# A helical minibinder against a DUF4911 domain-containing protein

The starting design is a 94-residue minibinder that lays its first and third helices against a DUF4911 domain-containing protein from Desulfovibrionaceae. All structures and binding outcomes here are computed, and none is measured.

Target sequence: MAKKRTRKPRPPLPAPSWSSMLYARIDKKYIGMFRFLLEAQDNLGYASVVDNYECILKITFSPHQEREMRAFLKGMQTTIPFEVFERPAT

Starting binder: SPAEREKRRTKRRYLKRIAVDLLALAAAAQAVKEAARSAPGELARLKAEAERLLRRLFPFLREARRRVDDPDFREFVDFVTEVATEKARTLRRL

The two are predicted to dock like this:
């Protein structure tokens, strides 16, 4: 798995090795739509299902594109109802 | 197969254009809503911009739905059509 060989971060803070993550709580009926719209954003990031029962997606992207990803998600929220959070709440 | 590759290429081309246009429409509709509250002198111009996007988007959605034989993609197109229709309704009220 990609996380098996995590690189040591250069800064003293524990940074993610090669990507940044956000989470979305989104009704199952919108997941396909969410993925299609994200896929259309050439190399911005990808989504994987973390919890099918609690409807949580993990959104993975380059740290260099965090501003772009957050802008995309904010724009998407005017069209698809979902909540964004920094890590699983519980 | 070459036919399957061409189908995937066609679907992706439609997907990319629909996503760009949908997000542009959402931004334009939001700008109209804000102008109705705080900048009424710009309202007519911003409505015209959003309406131009709608006039382009609806025929393209119909074309995409017809040309791509993929049930999941057709459901995506139907959802986008519903969103665009709601934006059009909101713009008429403003």
């Amino acid at each position: 798995m990609a996380k098996k060989r995590t690189r040591k971060p250069r800064p003293p803070l524990p940074a993610p090795s090669w990507s940044s993550m956000l989470y979305a709580r989104i009704d199952k009926k919108y997941i396909g739509m969410f993925r299609f719209l994200l896929e259309a954003q050439d190399n911005l990031g990808y989504a994987s299902v973390v919890d099918n029962y609690e409807c949580i997606l993990k959104i993975t992207f380059s740290p260099h594109q965090e501003r772009e990803m957050r802008a995309f998600l904010k724009g998407m929220q005017t069209t698809i109802p979902f909540e964004v959070f920094e890590r699983p709440a519980t | 197969s070459p036919a399957e590759r061409e189908k995937r290429r066609t679907k992706r081309r439609y997907l990319k254009r629909i996503a760009v246009d949908l997000l542009a429409l959402a931004a334009a509709a939001q700008a109209v809503k804000e102008a109705a509250r705080s900048a009424p002198g710009e309202l007519a111009r911003l409505k015209a911009e959003a309406e131009r996007l709608l006039r382009r988007l609806f025929p393209f959605l119909r074309e995409a739905r017809r040309r791509v034989d993929d049930p999941d993609f057709r459901e995506f197109v139907d959802f986008v059509t519903e969103v665009a229709t709601e934006k059009a309704r909101t713009l008429r009220r403003l």

On binder helix 1, Leu15 rests against target Phe36 and Glu39, Leu22 against Leu37, and Leu23 against Phe72. Binder Arg12 forms salt bridges with target Glu39 and Asp42, and binder Lys16 also pairs with Asp42. On helix 3, Phe76 covers target Met33, Phe36 and Leu37, Phe79 meets target Tyr30, Met33, Thr79 and Ile80, and Val83 touches target Thr79.

Every replacement is made in the binder. Each trial builds on the baseline, the best design so far, and is compared with it.

## The middle of helix 3

Trial 1 tests Val83Ser, and the predicted verdict is strongly detrimental. Valine lies against target Thr79, whereas the serine variant has no reliable placement on the target. A small polar side chain probably suits this largely nonpolar surface poorly.

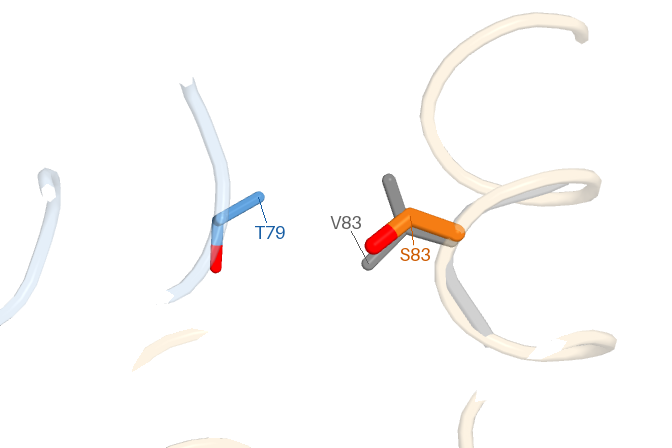
Val83Ser beside target Thr79, overlaid on the baseline pose, with the old side chain gray, the new one orange and the target's residues blue. Dashes in these pictures mark polar contacts in a single prediction; only those that persist from model to model count as bonds in the text.

Once Val80Trp is made, the binder is expected to grip far more loosely than the baseline. Valine has no consistent target partner here, yet with tryptophan the binding arrangement becomes uncertain. There may be too little room for the large indole ring.

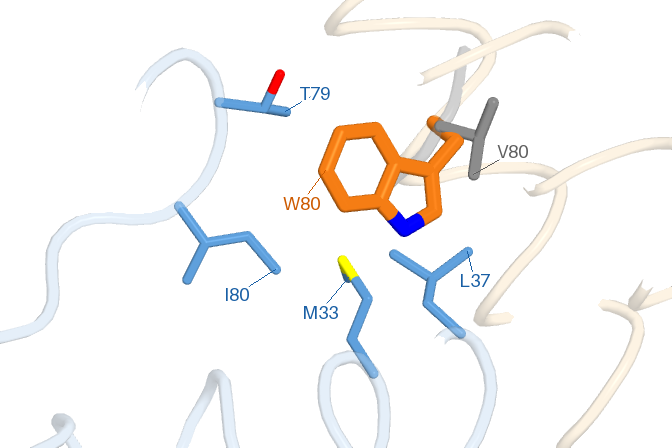
Val80Trp with target Met33, Leu37, Thr79 and Ile80.

## The nonpolar face of helix 1

If we introduce Leu15Ala, the prediction is looser binding. Leucine reaches target Phe36 and Glu39, while the alanine variant cannot be placed with confidence. A methyl group is probably too short to cover the target's aromatic ring.

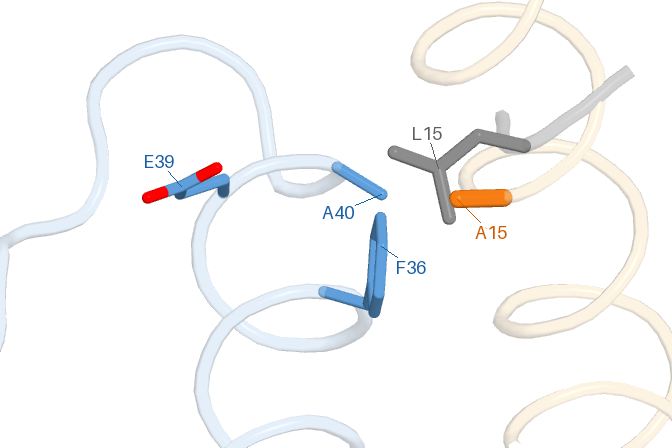
Leu15Ala with target Phe36, Glu39 and Ala40.

The variant with Leu22Ile and Leu54Gly looks, in the model, like a far better binder, and it becomes the baseline. Leu22 sits against target Leu37, whereas isoleucine only grazes Met33, Leu37 and Thr79. Position 54, on helix 2, makes no lasting target contact in either form.

Elsewhere, binder Leu23 gains target Met76 and binder Ala26 gains Thr78 and Thr79, while binder Phe79 loses Tyr30, Met33 and Ile80. This suggests that the helices settle differently, but neither replacement can be credited alone.

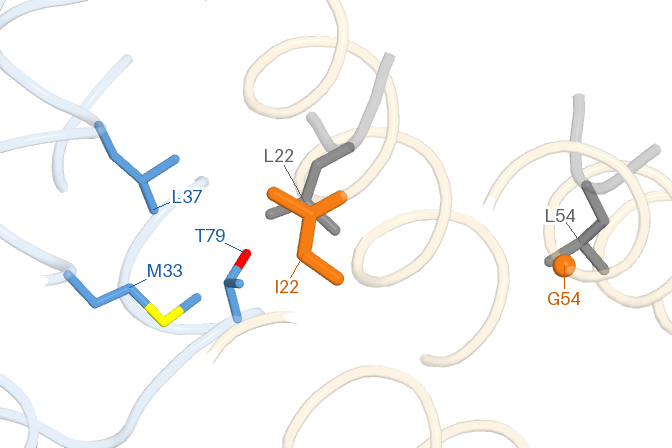
Leu22Ile and Leu54Gly, with target Met33, Leu37 and Thr79.

Trial 5 combines Leu15His with Ala19Leu, and the computed verdict is strongly detrimental. In the baseline, Leu15 contacts target Phe36, Glu39 and Ala40, and Ala19 brushes target Leu37, Ala40 and Gln41. The variant has no dependable pose. Polarity at 15, bulk at 19, or both could be responsible.

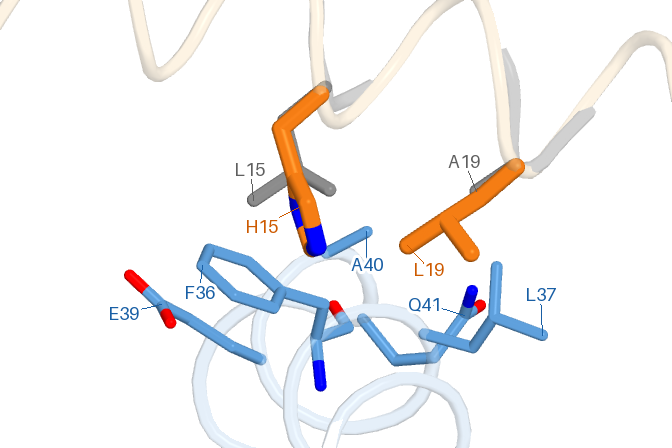
Leu15His and Ala19Leu overlaid on the baseline pose, with target Phe36, Leu37, Glu39, Ala40 and Gln41.

## Helix 3 and the patch around target Phe36

Once Phe76Val is made, the predicted grip is much weaker. Phenylalanine spans target Met33, Phe36 and Leu37, and with valine no clear docking emerges. Valine is also hydrophobic, but presumably too small to cover this patch.

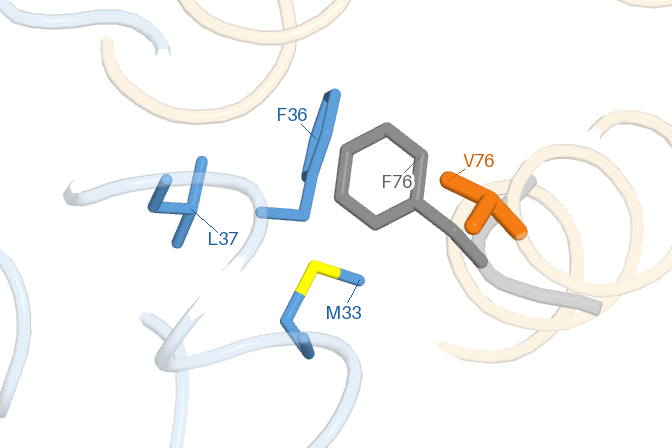
Phe76Val with target Met33, Phe36 and Leu37.

If we introduce Ala19Leu with Lys87Leu, we see far looser modelled binding. Ala19 lightly touches target Leu37, Ala40 and Gln41, while Lys87 donates a hydrogen bond to the backbone of target Thr78 and lies along Thr79. The variant's position is unresolved. Leucine cannot make that hydrogen bond and may crowd position 19, but the trial does not separate these effects.

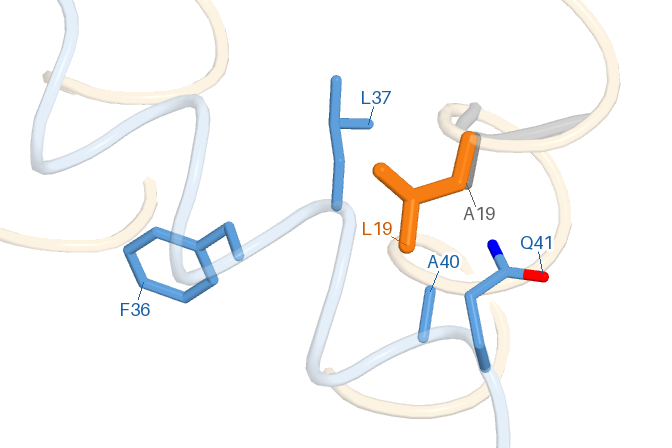
Ala19Leu overlaid on the baseline pose, with target Phe36, Leu37, Ala40 and Gln41.

The Phe76His variant looks like a much worse binder in the prediction. Phenylalanine's packing against target Met33, Phe36 and Leu37 gives way to an uncertain pose. Histidine keeps a flat ring, but a smaller and more polar one, which probably matches these greasy side chains poorly.

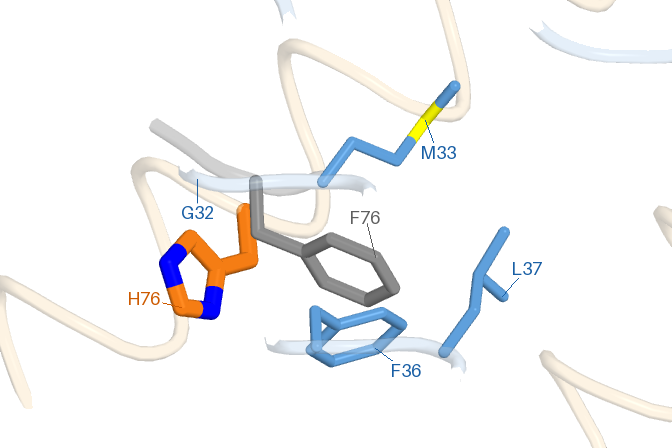
Phe76His with target Gly32, Met33, Phe36 and Leu37.

Trial 9 pairs Phe73Tyr with Phe79Tyr, and the predicted effect is strongly detrimental. Binder Phe73 contacts target Phe36, and binder Phe79 contacts target Lys29. With both tyrosines, no trustworthy pose is found. Burying an unpaired hydroxyl could be costly at either site.

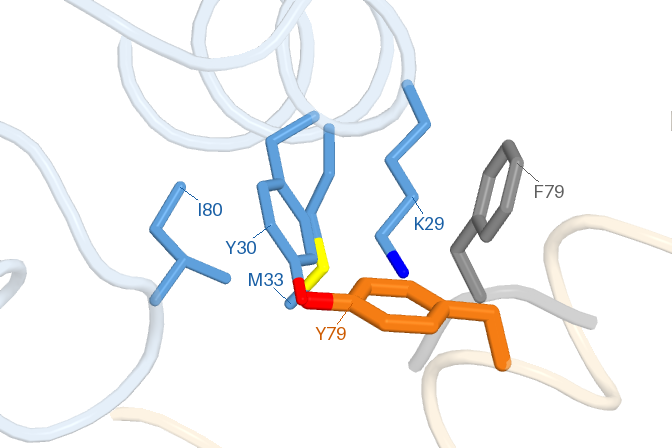
Phe79Tyr with target Lys29, Tyr30, Met33 and Ile80.

## The rim and the core it surrounds

Once Lys16Glu and Asp72Glu are made, the binder is expected to grip about as tightly as the baseline, which is kept. Position 16 trades its salt bridge to target Asp42 for a light touch on Ala40, and position 72 goes from packing against target Phe36 to grazing it. Binder Arg12 also loses Asp42, but now lies against target Ala40 and hydrogen-bonds to its backbone, while binder Phe79 regains Tyr30. These gains may offset the losses.

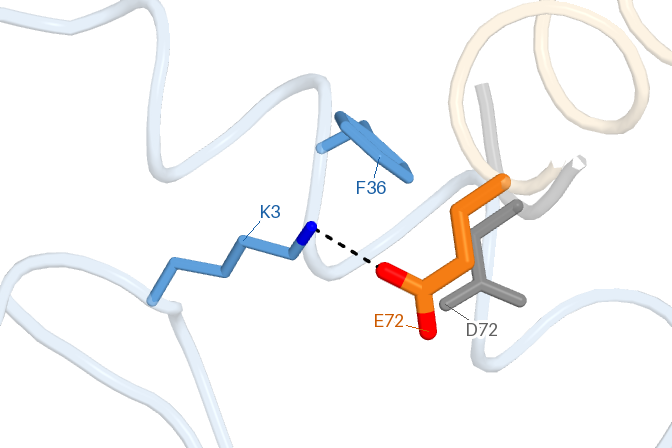
Asp72Glu with target Lys3 and Phe36.

If we introduce Ala26Leu, computed binding is far looser. Alanine fits against target Thr78 and Thr79, whereas leucine keeps only Thr79. Binder Lys87 loses its hold on both threonines and binder Leu23 leaves Met76, although binder Phe79 picks up Tyr30 and Met33. The larger side chain seems to wedge open a close fit.

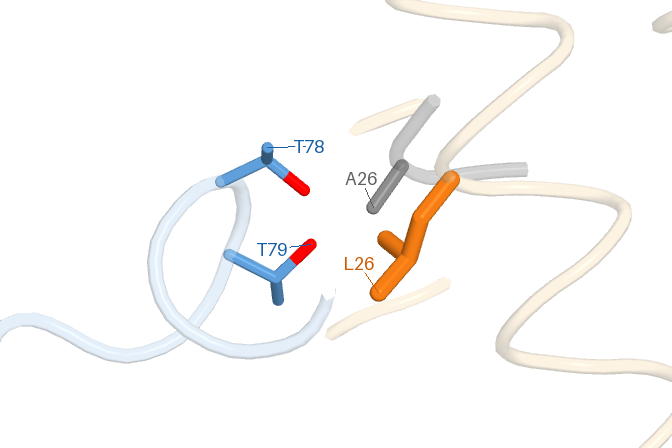
Ala26Leu with target Thr78 and Thr79.

As modelled, the Phe76Ile variant looks like a far worse binder. Isoleucine keeps target Phe36 but loses Met33 and Leu37. Binder Leu15 also loses Glu39 and Ala40, and binder Leu23 loses Phe72. New contacts from binder Ile18 to Phe36 and binder Gln30 to Thr78 apparently do not compensate. Position 76 seems to need a broad ring as well as hydrophobicity.

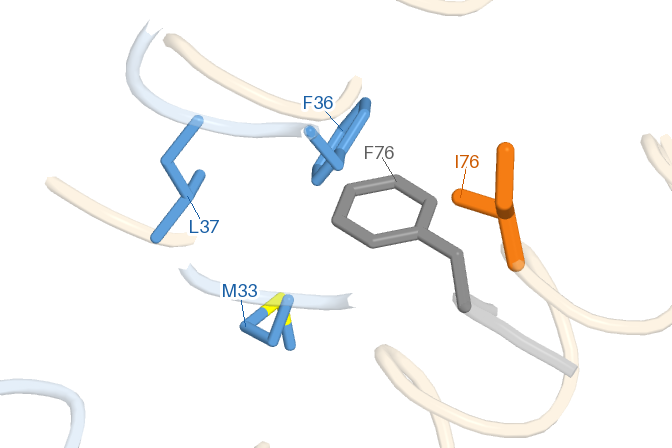
Phe76Ile with target Met33, Phe36 and Leu37.

Trial 13 tests Lys16Val, and the predicted verdict is strongly detrimental. The salt bridge to target Asp42 becomes a faint contact with Ala40, and binder Lys87 stops packing against target Thr79. The lost bridge is an incomplete explanation, since the variant containing Glu16 loses it too and holds steady. Valine's poor helix propensity may contribute, as lysine and glutamate both suit helices better.

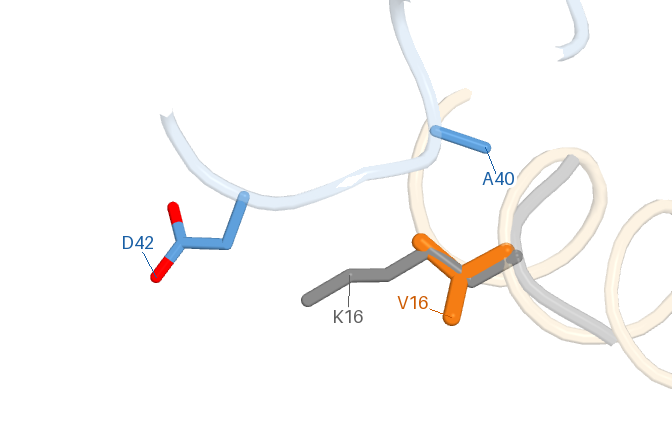
Lys16Val with target Ala40 and Asp42.

## Along helix 1 and across to helix 3

Once Leu25Phe is made, the binder is predicted to grip more tightly, and the replacement joins Leu22Ile and Leu54Gly in the baseline. Neither side chain at 25 touches the target consistently. Elsewhere, binder Gln30 gains target Thr78, binder Phe79 gains Tyr30 and Met33, and binder Val83 loses Thr79. The benefit is presumably indirect, perhaps through the way the binder's helices sit together.

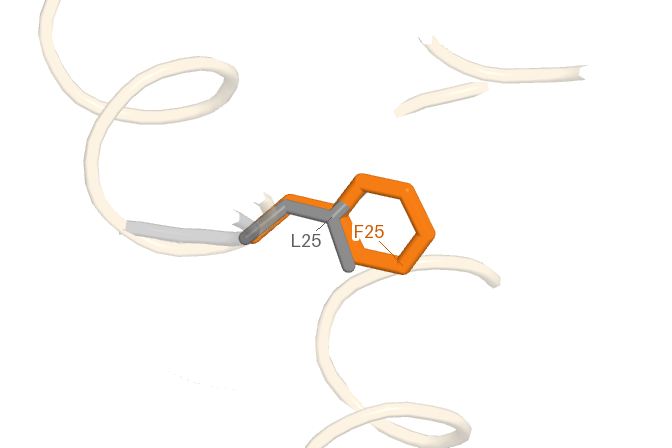
Leu25Phe, with no target residue near enough to be drawn.

If we introduce Leu15Tyr with Phe76Tyr, the prediction is much looser binding. Leu15 contacts target Phe36, Glu39 and Ala40, and Phe76 contacts target Met33, Phe36 and Leu37, but the variant finds no convincing seat. Extra bulk or a buried hydroxyl may disturb the packing around Phe36, and each replacement's share is unknown.

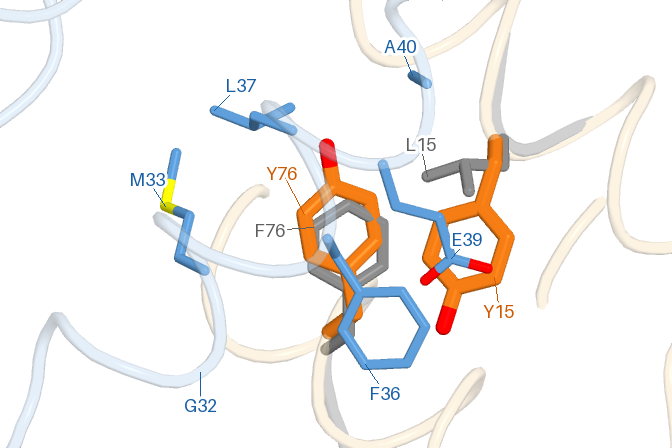
Leu15Tyr and Phe76Tyr overlaid on the baseline pose, with target Met33, Phe36, Leu37, Glu39 and Ala40.

The variant with Ala19Ile and Val83Asn looks like a far worse binder in the model, and it docks differently. Position 19 moves from grazing target Leu37, Ala40 and Gln41 to lying against target Arg25 and Ile56. Position 83 leaves target Met33 and Ile80, hydrogen-bonds to the backbone of target Glu86 and Arg87, and rests against Glu86 and Pro88. These contacts probably reflect a poor fit at the original site, caused by either replacement or both.

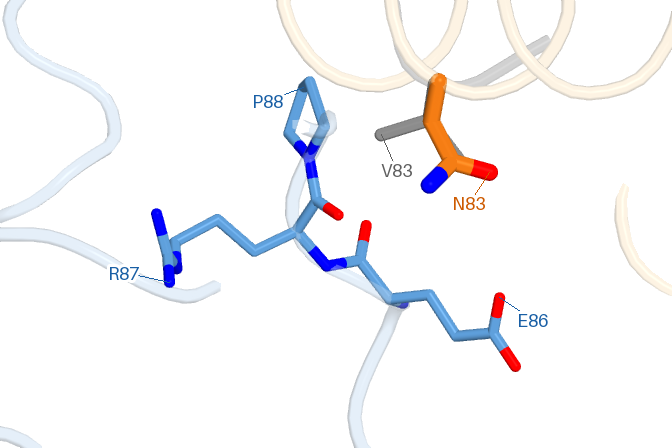
Val83Asn with target Glu86, Arg87 and Pro88, the baseline binder overlaid on the variant's pose.

Trial 17 tests Leu15Phe, and the computed verdict is strongly detrimental. The ring keeps target Phe36 but loses Glu39 and Ala40. Binder Ile18 and Ala19 gain Phe36, binder Ile22 switches from Leu37 to Met33, binder Leu23 leaves Met76, and binder Arg12 loses its hydrogen bond to the Glu39 backbone. Since alanine also does worse, leucine's size and shape appear to matter.

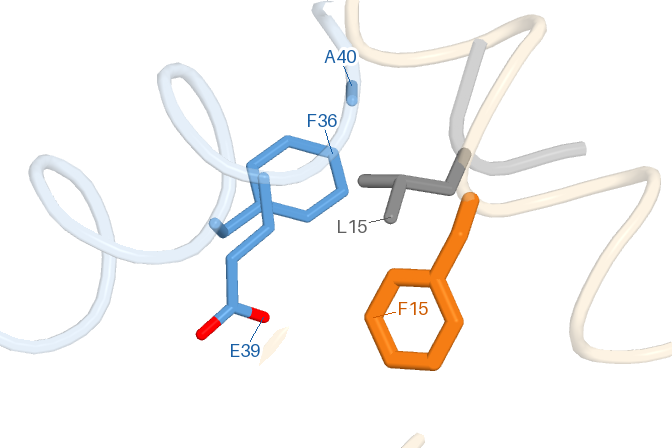
Leu15Phe with target Phe36, Glu39 and Ala40.

Once Arg12Lys is made, the expected grip is about the same, and the baseline keeps arginine. Both residues hydrogen-bond to the backbone of target Glu39 and form a salt bridge with Asp42. A long, positively charged side chain seems sufficient for both jobs.

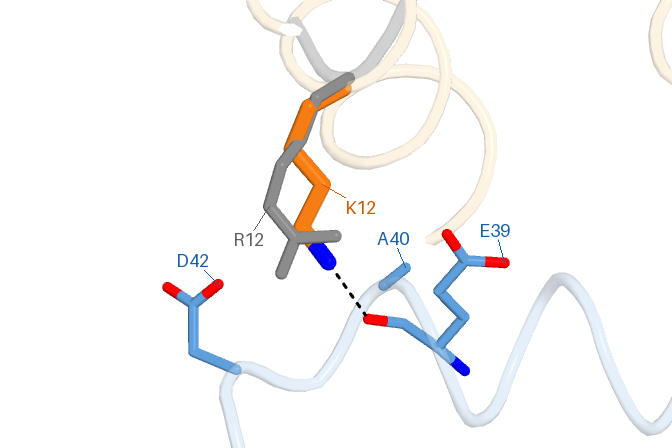
Arg12Lys with target Glu39, Ala40 and Asp42.

If we introduce Ala26Thr, predicted binding holds steady, and the baseline keeps alanine. Threonine gives up target Thr78 but stays against Thr79 and adds a hydrogen bond to it. Binder Ile22, Gln30 and Val83 lose target Leu37, Thr78 and Ile80, respectively. The new bond may balance the lost packing, with a modest increase in size tolerated where leucine is not.

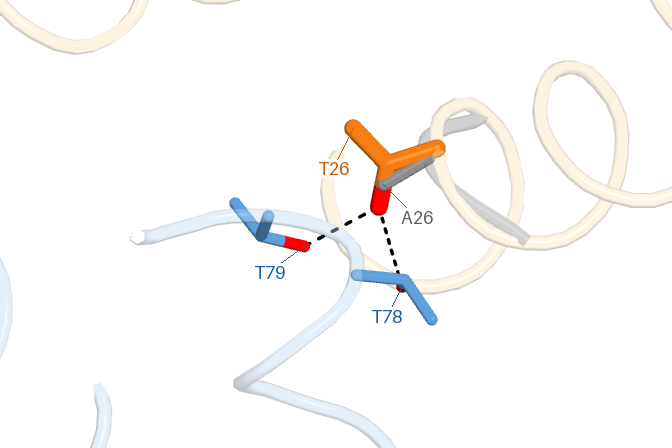
Ala26Thr with target Thr78 and Thr79.

## The whole interface

The best design carries Leu22Ile, Leu25Phe and Leu54Gly. It is predicted to bind far better than the starting design, with a confidently modelled interface.

Its sequence: SPAEREKRRTKRRYLKRIAVDILAFAAAAQAVKEAARSAPGELARLKAEAERLGRRLFPFLREARRRVDDPDFREFVDFVTEVATEKARTLRRL

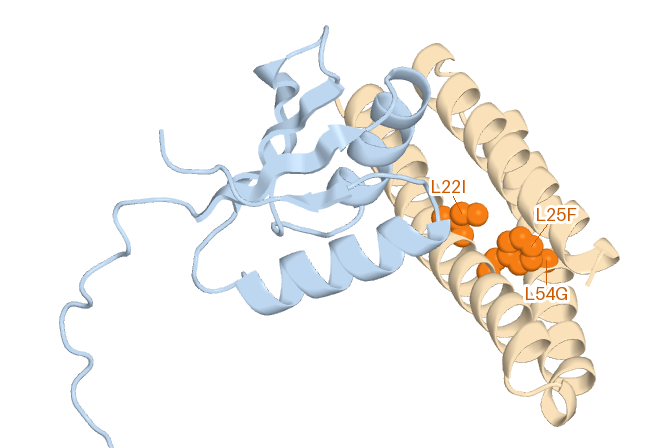
The whole complex, with the target pale blue, the binder pale orange and the side chains that differ from the start as orange spheres.

The predictions favor a binder that covers target Met33, Phe36 and Leu37 with closely fitted nonpolar side chains. Binder Phe76 and Leu15 are central: a broad nonpolar ring suits 76, and a medium aliphatic chain suits 15. Binder Phe79, Val80 and Val83 extend this surface, while a small residue at 26, alanine or threonine, fits against target Thr79. Ile22 and Gly54 are favored as a pair, and Phe25 helps without a consistent contact of its own.

At the rim, arginine or lysine at binder position 12 engages target Glu39 and Asp42. Binder Lys16 also pairs with Asp42, though that bridge appears dispensable in one variant. Binder Lys87 reaches the backbone of target Thr78 and Thr79, but is never replaced alone.

The predictions disfavor bulk at binder positions 26 and 80, serine at 83, valine at 16, alanine or phenylalanine at 15, and smaller or more polar residues at 76. Larger residues at 19 and tyrosines in the contact face also warrant caution, although that evidence comes only from paired replacements.